Target, a DUF2489 domain-containing protein from Rhodanobacteraceae: MGSTENLENQSLLIEALEAFLGSRIGVVEATRLICSACFALRQDNNPLFTPFIGINSETHIFSVGPARELWAHEALVRYDQERAFQEQNFNAFATRSAIALLAWARAQEF

Starting design, a 71-residue minibinder: SDVKDKIKQLRNFLEQAEEEGVKPDKDLRELIEKLDRAEADDSVSDEDLLELASEVFSKAFKMWVQAENSR

Computed backbone of the complex, before any changes:
Amino acid sequence: MGSTENLENQSLLIEALEAFLGSRIGVVEATRLICSACFALRQDNNPLFTPFIGINSETHIFSVGPARELWAHEALVRYDQERAFQEQNFNAFATRSAIALLAWARAQEF
Amino acid sequence: SDVKDKIKQLRNFLEQAEEEGVKPDKDLRELIEKLDRAEADDSVSDEDLLELASEVFSKAFKMWVQAENSR
Repeated sequence: MGSTENLENQSLLIEALEAFLGSRIGVVEATRLICSACFALRQDNNPLFTPFIGINSETHIFSVGPARELWAHEALVRYDQERAFQEQNFNAFATRSAIALLAWARAQEF
Repeated sequence: SDVKDKIKQLRNFLEQAEEEGVKPDKDLRELIEKLDRAEADDSVSDEDLLELASEVFSKAFKMWVQAENSR
């Protein structure tokens, strides 16, 4: 993994954290981006990422790809309501975790 | 090896939660004791060990999230 790729992934991680803390994206979208950066930066053993690994596991939803477009409107409404509930449930925990992770991410030299 | 690394990460997570005031309840303590015994038992497969570690993590994680929401 080259240093250019590390710098790009570091920037993506910082951008995701800043967007989440600035309320531009929700906790689920932020979690997906943070976990992707964790893998790309080979930070599997870094405990600062563990809260997001946990949120990702608890919010994992089947990717139905093209089949999602076939769901009835009522099913999609229920699905969006569950997502909103989960985002509210994790928001305080994710916020504290993101502050710590962002401070670490800004200090790194990969 | 990989299983041992994951259990070490779990134990670090449990310590961090406790430092933040999240004390294990009786059920979580029993799960942790079960994990300790399973880790020492050479007959327990890596798959079973990871499943138990996942149960411990899920319980601890939910307790910490709930504690944070109750502030």

The site lay mostly on two helical stretches of the target, one carrying P47, T50, P51, I53, G54, I55 and E58, the other N89, F90, A92, F93 and R96. Target D44 and N45 sat in a loop alongside. The starting binder laid F57, F61, W64 and V65 from helix 3 across the largely nonpolar middle, with E68 and N69 farther along, while helix 1 supplied Q9, F13 and E20.

All structures and binding effects here were computed, not measured. Each candidate was built on the template, meaning the best design up to that point, and compared with it. Mutations always refer to the binder.

The first candidate was F13A+F61E+E68Q. F13 had rested on target T50, and F61 had lain among target P51, G54, I55, E58, F90 and F93. E68 had packed on target A92, F93 and R96 and formed a salt bridge with the arginine. This was a much poorer predicted binder, with no reliable pose. Putting a carboxylate in a greasy pocket beside target E58 looked costly, but a ring and a charge pair were removed too, so no single mutation could be blamed.

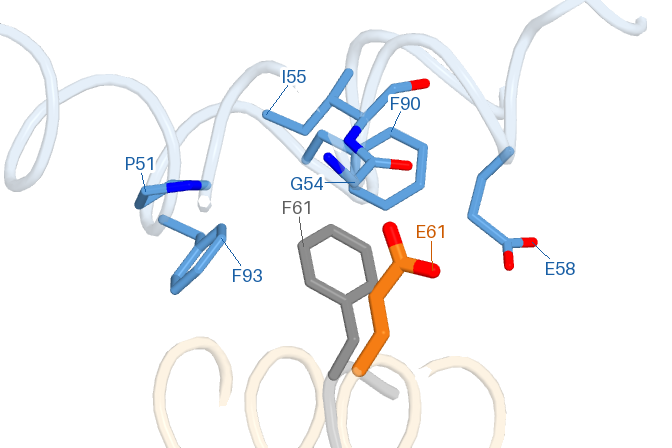
F61E laid onto the template's pose among target P51, G54, I55, E58, F90 and F93, with the old side chain gray, the new one orange and target residues blue. Each close-up shows one of several predicted models, with close polar atoms joined by dashes; the text follows the consensus of the predictions, so the two can differ.

N69Y replaced an asparagine near the end of helix 3 that hydrogen-bonded to both the backbone and the side chain of target N89. The mutation was expected to hurt badly. The complex could not be modelled with confidence, but a tyrosine probably could not reproduce the close bonding of a small amide.

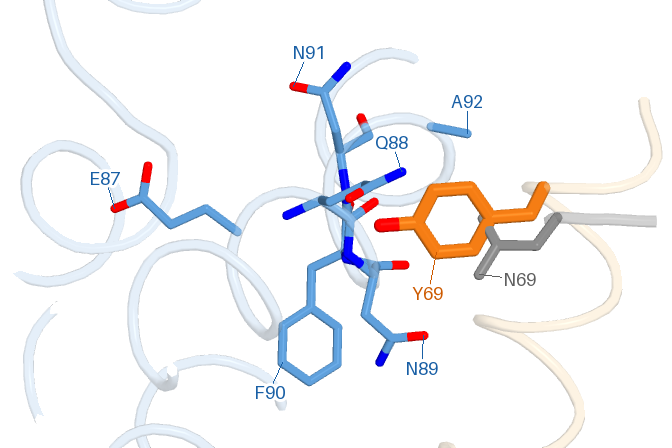
N69Y overlaid on the template's pose, near target N89, F90 and A92.

N69E exchanged the same amide, with its bonds to target N89, for a longer, acidic side chain. It too gave a far poorer predicted binder, without a dependable pose. A carboxylate accepts hydrogen bonds but cannot donate them, so it would be unable to serve a backbone carbonyl.

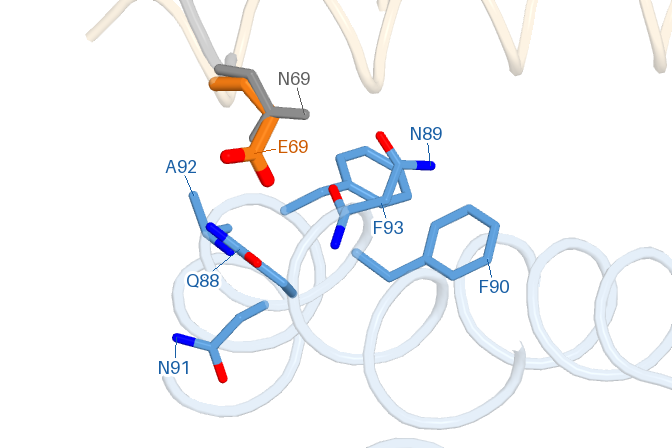
N69E placed on the template's pose beside target N89, A92 and F93.

N69D kept the size and shape of the side chain facing target N89 while making it an acid. This was expected to hurt, though less than the tyrosine or glutamate, and the pose was again uncertain. Together, the substitutions suggested that position 69 needed both short reach and the amide's hydrogen-bond donor.

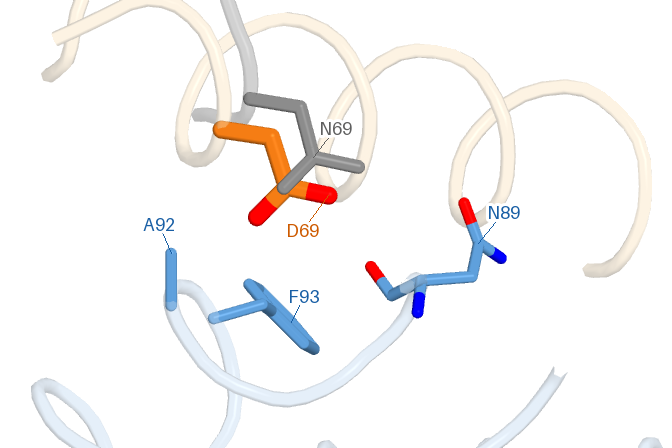
N69D superimposed on the template's pose, with target N89, A92 and F93.

Over on helix 1, E20D shortened the glutamate that formed a salt bridge with target R96. The result was a poorer predicted binder whose placement was unclear. The charge was unchanged, so the likely problem was that aspartate, one methylene shorter, reached the arginine less easily.

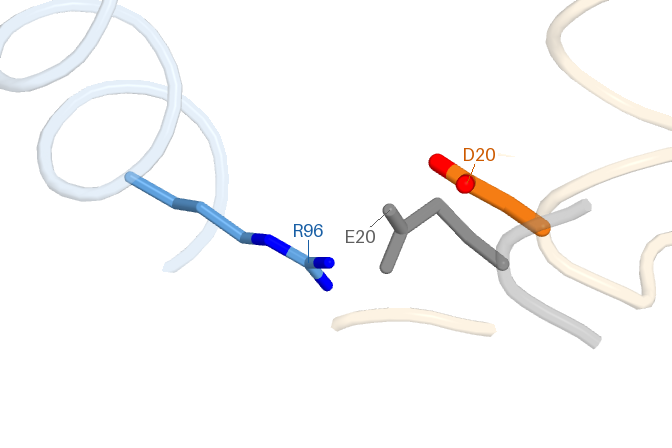
E20D and target R96.

Q9F put a ring in place of the helix 1 glutamine that hydrogen-bonded to the backbone of target D44 and both bonded to and packed on target N45. Predicted binding was poorer, and no trustworthy pose emerged. Phenylalanine presumably had little to offer the polar groups of that loop.

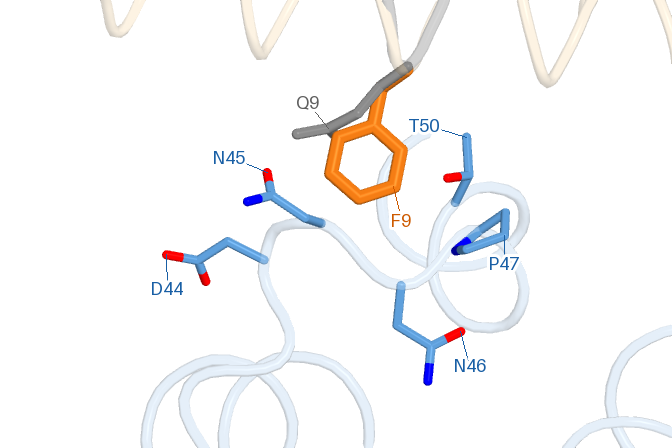
Q9F laid onto the template's pose near target D44, N45, P47 and T50.

N12L changed a helix 1 residue that had no steady contact with the target. It was a better predicted binder and became the template. The leucine made no steady contact either, and the design actually gave up Q9's hydrogen bond to the target N45 side chain and E68's packing on target A92. The contacts therefore did not explain the gain. Leucine favors helices more than asparagine does, so it may have steadied helix 1.

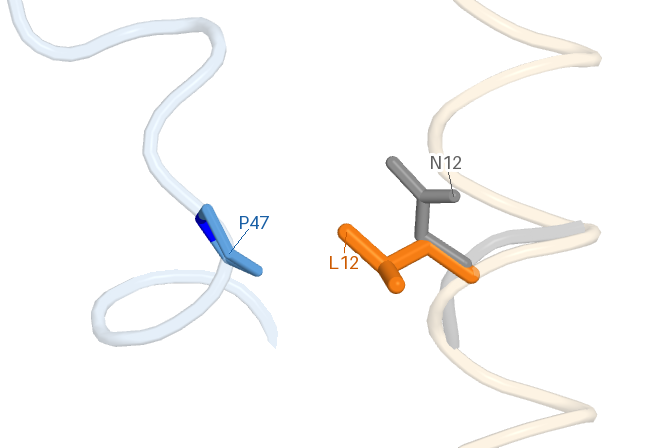
N12L with target P47.

Q9L came next, at a glutamine that now packed on target N45 and hydrogen-bonded to its backbone. The mutation was expected to hurt considerably, and it left no confident placement. Leucine is much closer to glutamine in size than phenylalanine is, which pointed to the lost polar group as the trouble, more than bulk.

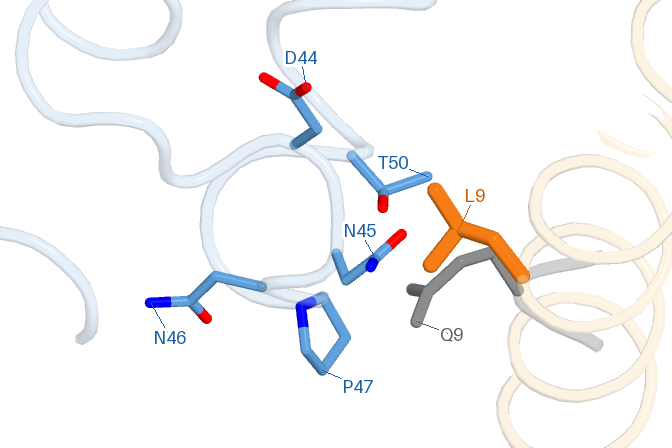
Q9L beside target D44, N45, P47 and T50.

E20F traded the acid paired with target R96 for an aromatic ring, and gave a poorer predicted binder. The phenylalanine did pack against the arginine, but the salt bridge was gone. As with E20D, this template seemed to prefer a negative charge with enough length to reach its partner.

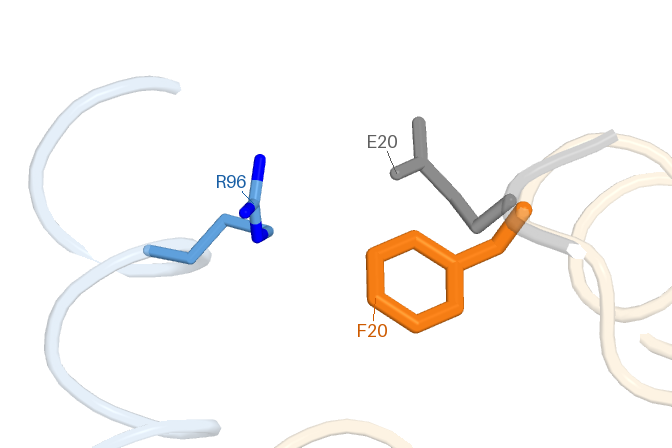
E20F next to target R96.

K26E+F57L+E68M touched two helices. K26, in helix 2, had no regular target contact. In helix 3, F57 lay on target T50 and G54, and E68 packed on target F93 and R96 while pairing with the arginine's charge. The combination was a far poorer predicted binder and had no reliable pose. Less cover over target G54, the missing salt bridge or the charge reversal could each have contributed.

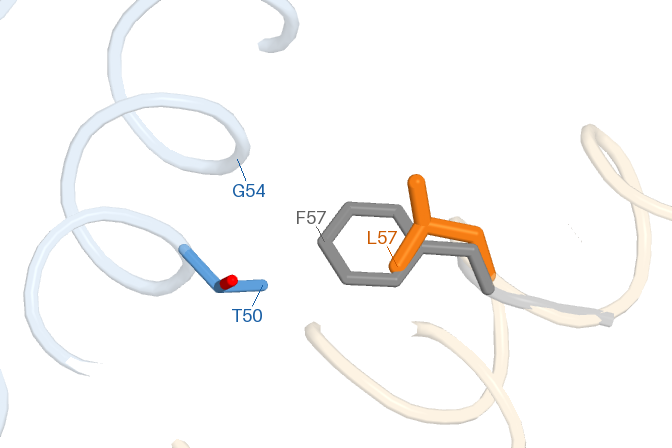
F57L overlaid on the template's pose, with target T50 and G54.

F61M put a flexible thioether where the central ring had met target P51, G54, I55, E58, F90 and F93. This was expected to help, and the template became N12L+F61M. Methionine kept that packing except for target P51, and binder S58 gained a hydrogen bond to target E58. A long, pliable, nonpolar chain may have filled the pocket while letting helix 3 settle a little differently.

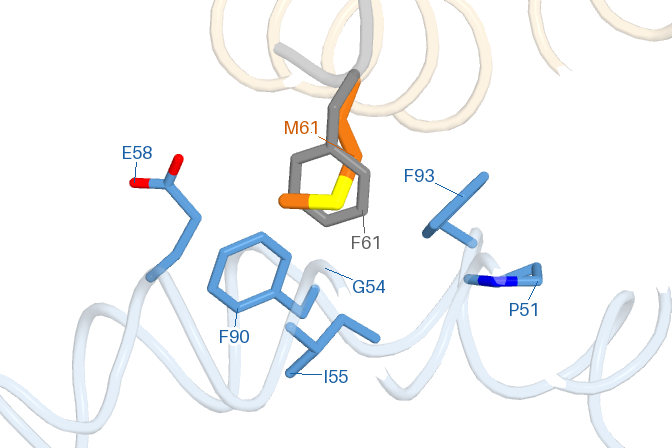
F61M among target P51, G54, I55, E58, F90 and F93.

E15A+E19A+N69D removed two helix 1 acids with no steady target contacts and again replaced the amide bonded to target N89. Predicted binding was much poorer, with the pose unresolved. N69D had already been unfavorable alone, making it the natural suspect, though the alanines were never tested separately and may have added to the loss.

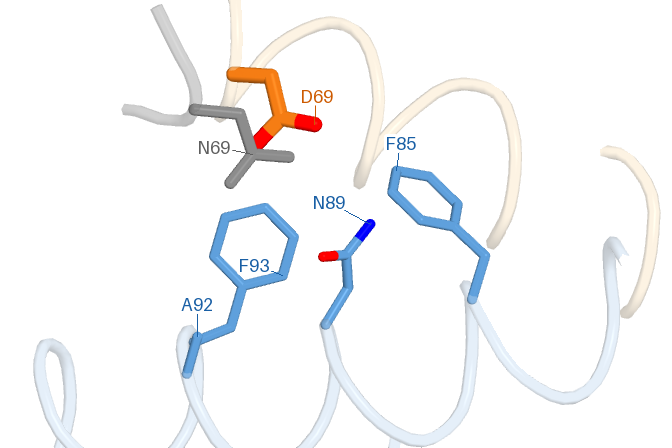
N69D near target F85, N89, A92 and F93.

Q9E swapped amide for acid at a residue that, in this template, hydrogen-bonded to the backbones of target D44 and N45 and packed on N45. It was expected to hurt a great deal, and no firm pose was found. Glutamate kept the shape but lost the donor and brought negative charge close to target D44. That missing donor was the feature it shared with Q9F and Q9L.

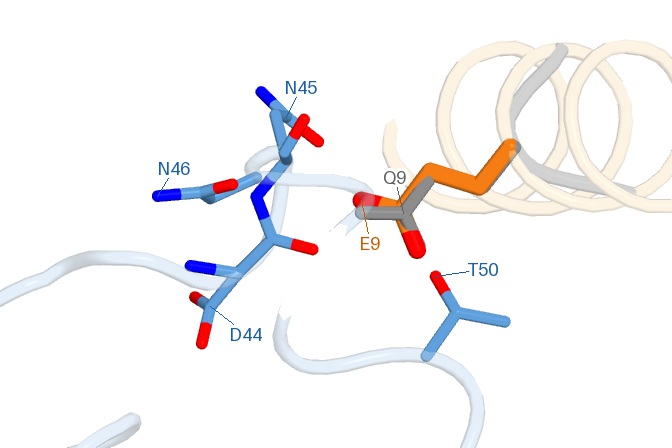
Q9E placed on the template's pose by target D44, N45, N46 and T50.

M61F+K62R+M63A changed consecutive residues of helix 3. M61 occupied the central pocket, K62 only grazed target E58, and M63 had no steady target contact. This candidate was a much poorer predicted binder. F61 regained target P51 but lacked the contact with F90, while R62 packed on target E58 and formed a salt bridge with it. Elsewhere, Q9 lost its hold on target N45 and F13 came off target F93. The new charge pair evidently did not make up for the other changes, and which mutation caused the decline remained open.

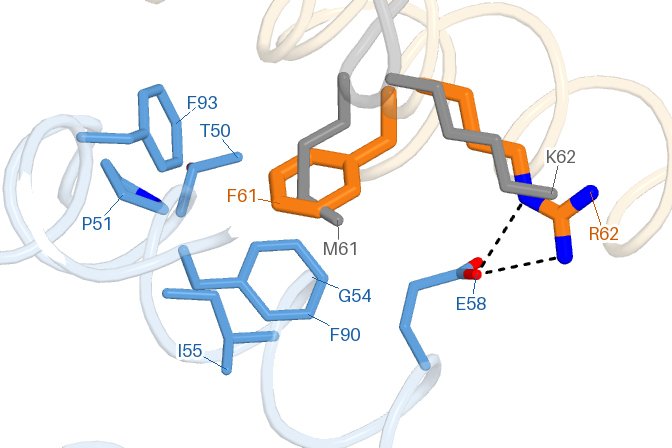
M61F and K62R with target T50, P51, G54, I55, E58, F90 and F93.

E68M was then tried alone, replacing the glutamate that packed on target F93 and R96 and was salt-bridged to R96. The mutation was expected to hurt severely, and the binder had no confident placement. In this background, a nonpolar side chain apparently could not stand in for the charge pair.

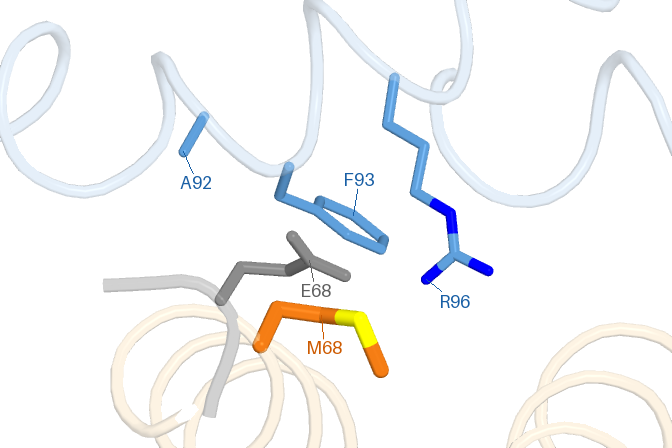
E68M beside target A92, F93 and R96.

F13V+M61F+E68M shrank the helix 1 ring that packed on target T50 and F93, returned a ring to the central pocket, and removed the acid paired with target R96. The outcome was a better predicted binder, which took over as the template.

V13 only brushed target T50, while F61 contacted target P51, G54, I55, E58, F90 and F93. M68 packed on target F93 and hydrogen-bonded to target R96 through its own backbone. New packing appeared between Q9 and target I53, Q16 and target P47, and W64 and target P51. Meanwhile Q9 left target N45, and E20 lost its salt bridge to target R96.

One plausible reading was that the smaller residue at 13 let the binder reseat, relying more on packing and less on charge pairs. F13V was never isolated, however, so the credit belonged to the set. E68M had been strongly unfavorable alone on the very same template, which showed how much its effect depended on the other mutations.

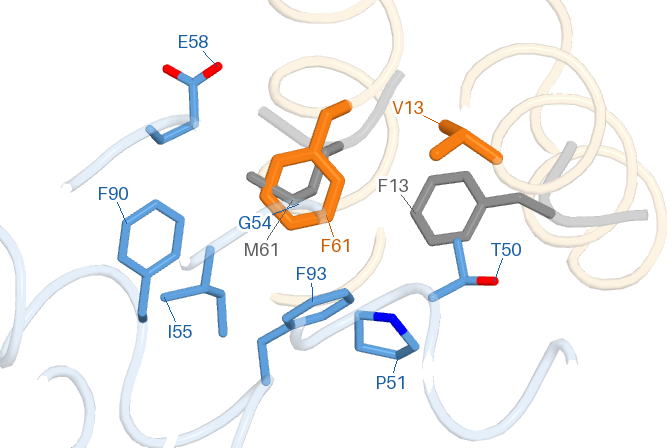
M61F and F13V with target T50, P51, G54, I55, E58, F90 and F93.

F61L put a branched aliphatic side chain in place of the restored ring, which spanned the pocket from target P51 to F90 and F93. It was a far poorer predicted binder, lacking a dependable pose. Since methionine had served well in an earlier template, aromaticity was probably not the whole requirement. Leucine, shorter and branched, may not have reached across the pocket.

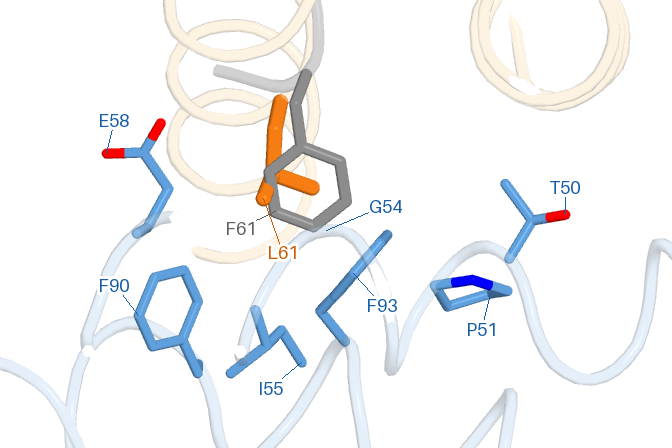
F61L among target T50, P51, G54, I55, E58, F90 and F93.

L12N reversed the earlier mutation at a position where leucine now packed on target N45. Predicted binding was about the same, and the template kept L12. The asparagine hydrogen-bonded to the backbone of target N45 and packed on target P47 and T50. Those contacts may have offset whatever the leucine had provided.

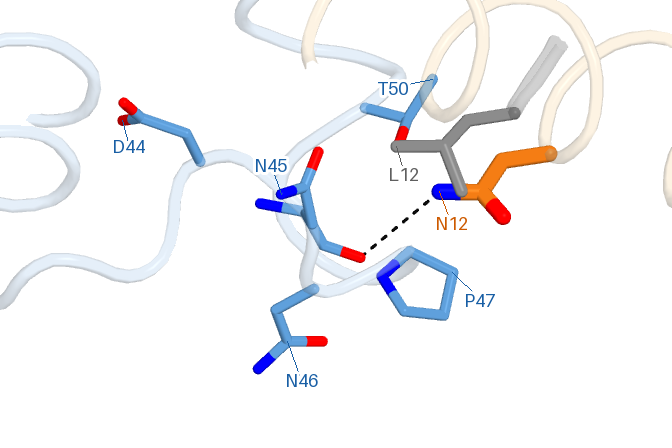
L12N near target D44, N45, P47 and T50.

The best design overall was N12L+F13V+E68M, with position 61 back at its original phenylalanine. It was a much better predicted binder than the start, and its interface was modelled with confidence.

Final design: SDVKDKIKQLRLVLEQAEEEGVKPDKDLRELIEKLDRAEADDSVSDEDLLELASEVFSKAFKMWVQAMNSR

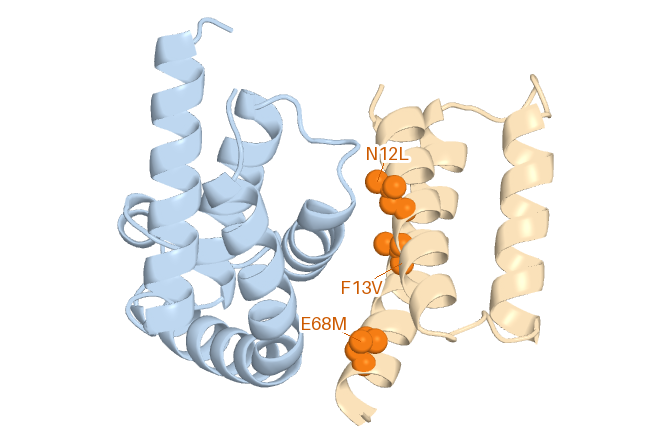
The whole final complex, with the target pale blue, the binder pale orange and the side chains that differ from the start as orange spheres.

Overall, the predictions favored a helix presenting large nonpolar side chains to the patch around target P51, G54, I55, F90 and F93. Binder position 61 was its center and suited phenylalanine or methionine, depending on the background, with F57, W64 and V65 packing around it. At the edges, the favored design had a short amide at 69 for the backbone of target N89, plus S58 and K62 as polar partners for target E58. On helix 1, K8 and L12 met target N45, and Q16 met target P47. Glutamine at 9 beat every replacement tried, although those comparisons came before it moved from the target loop to I53.

The predictions argued against acids or bulky rings at 9 and 69, and leucine at 9 or 61. They also disfavored disturbing either glutamate facing target R96, at 20 or 68, as a lone mutation. Methionine at 68 was favored only together with valine at 13 and phenylalanine at 61, so those residues were best treated as a unit.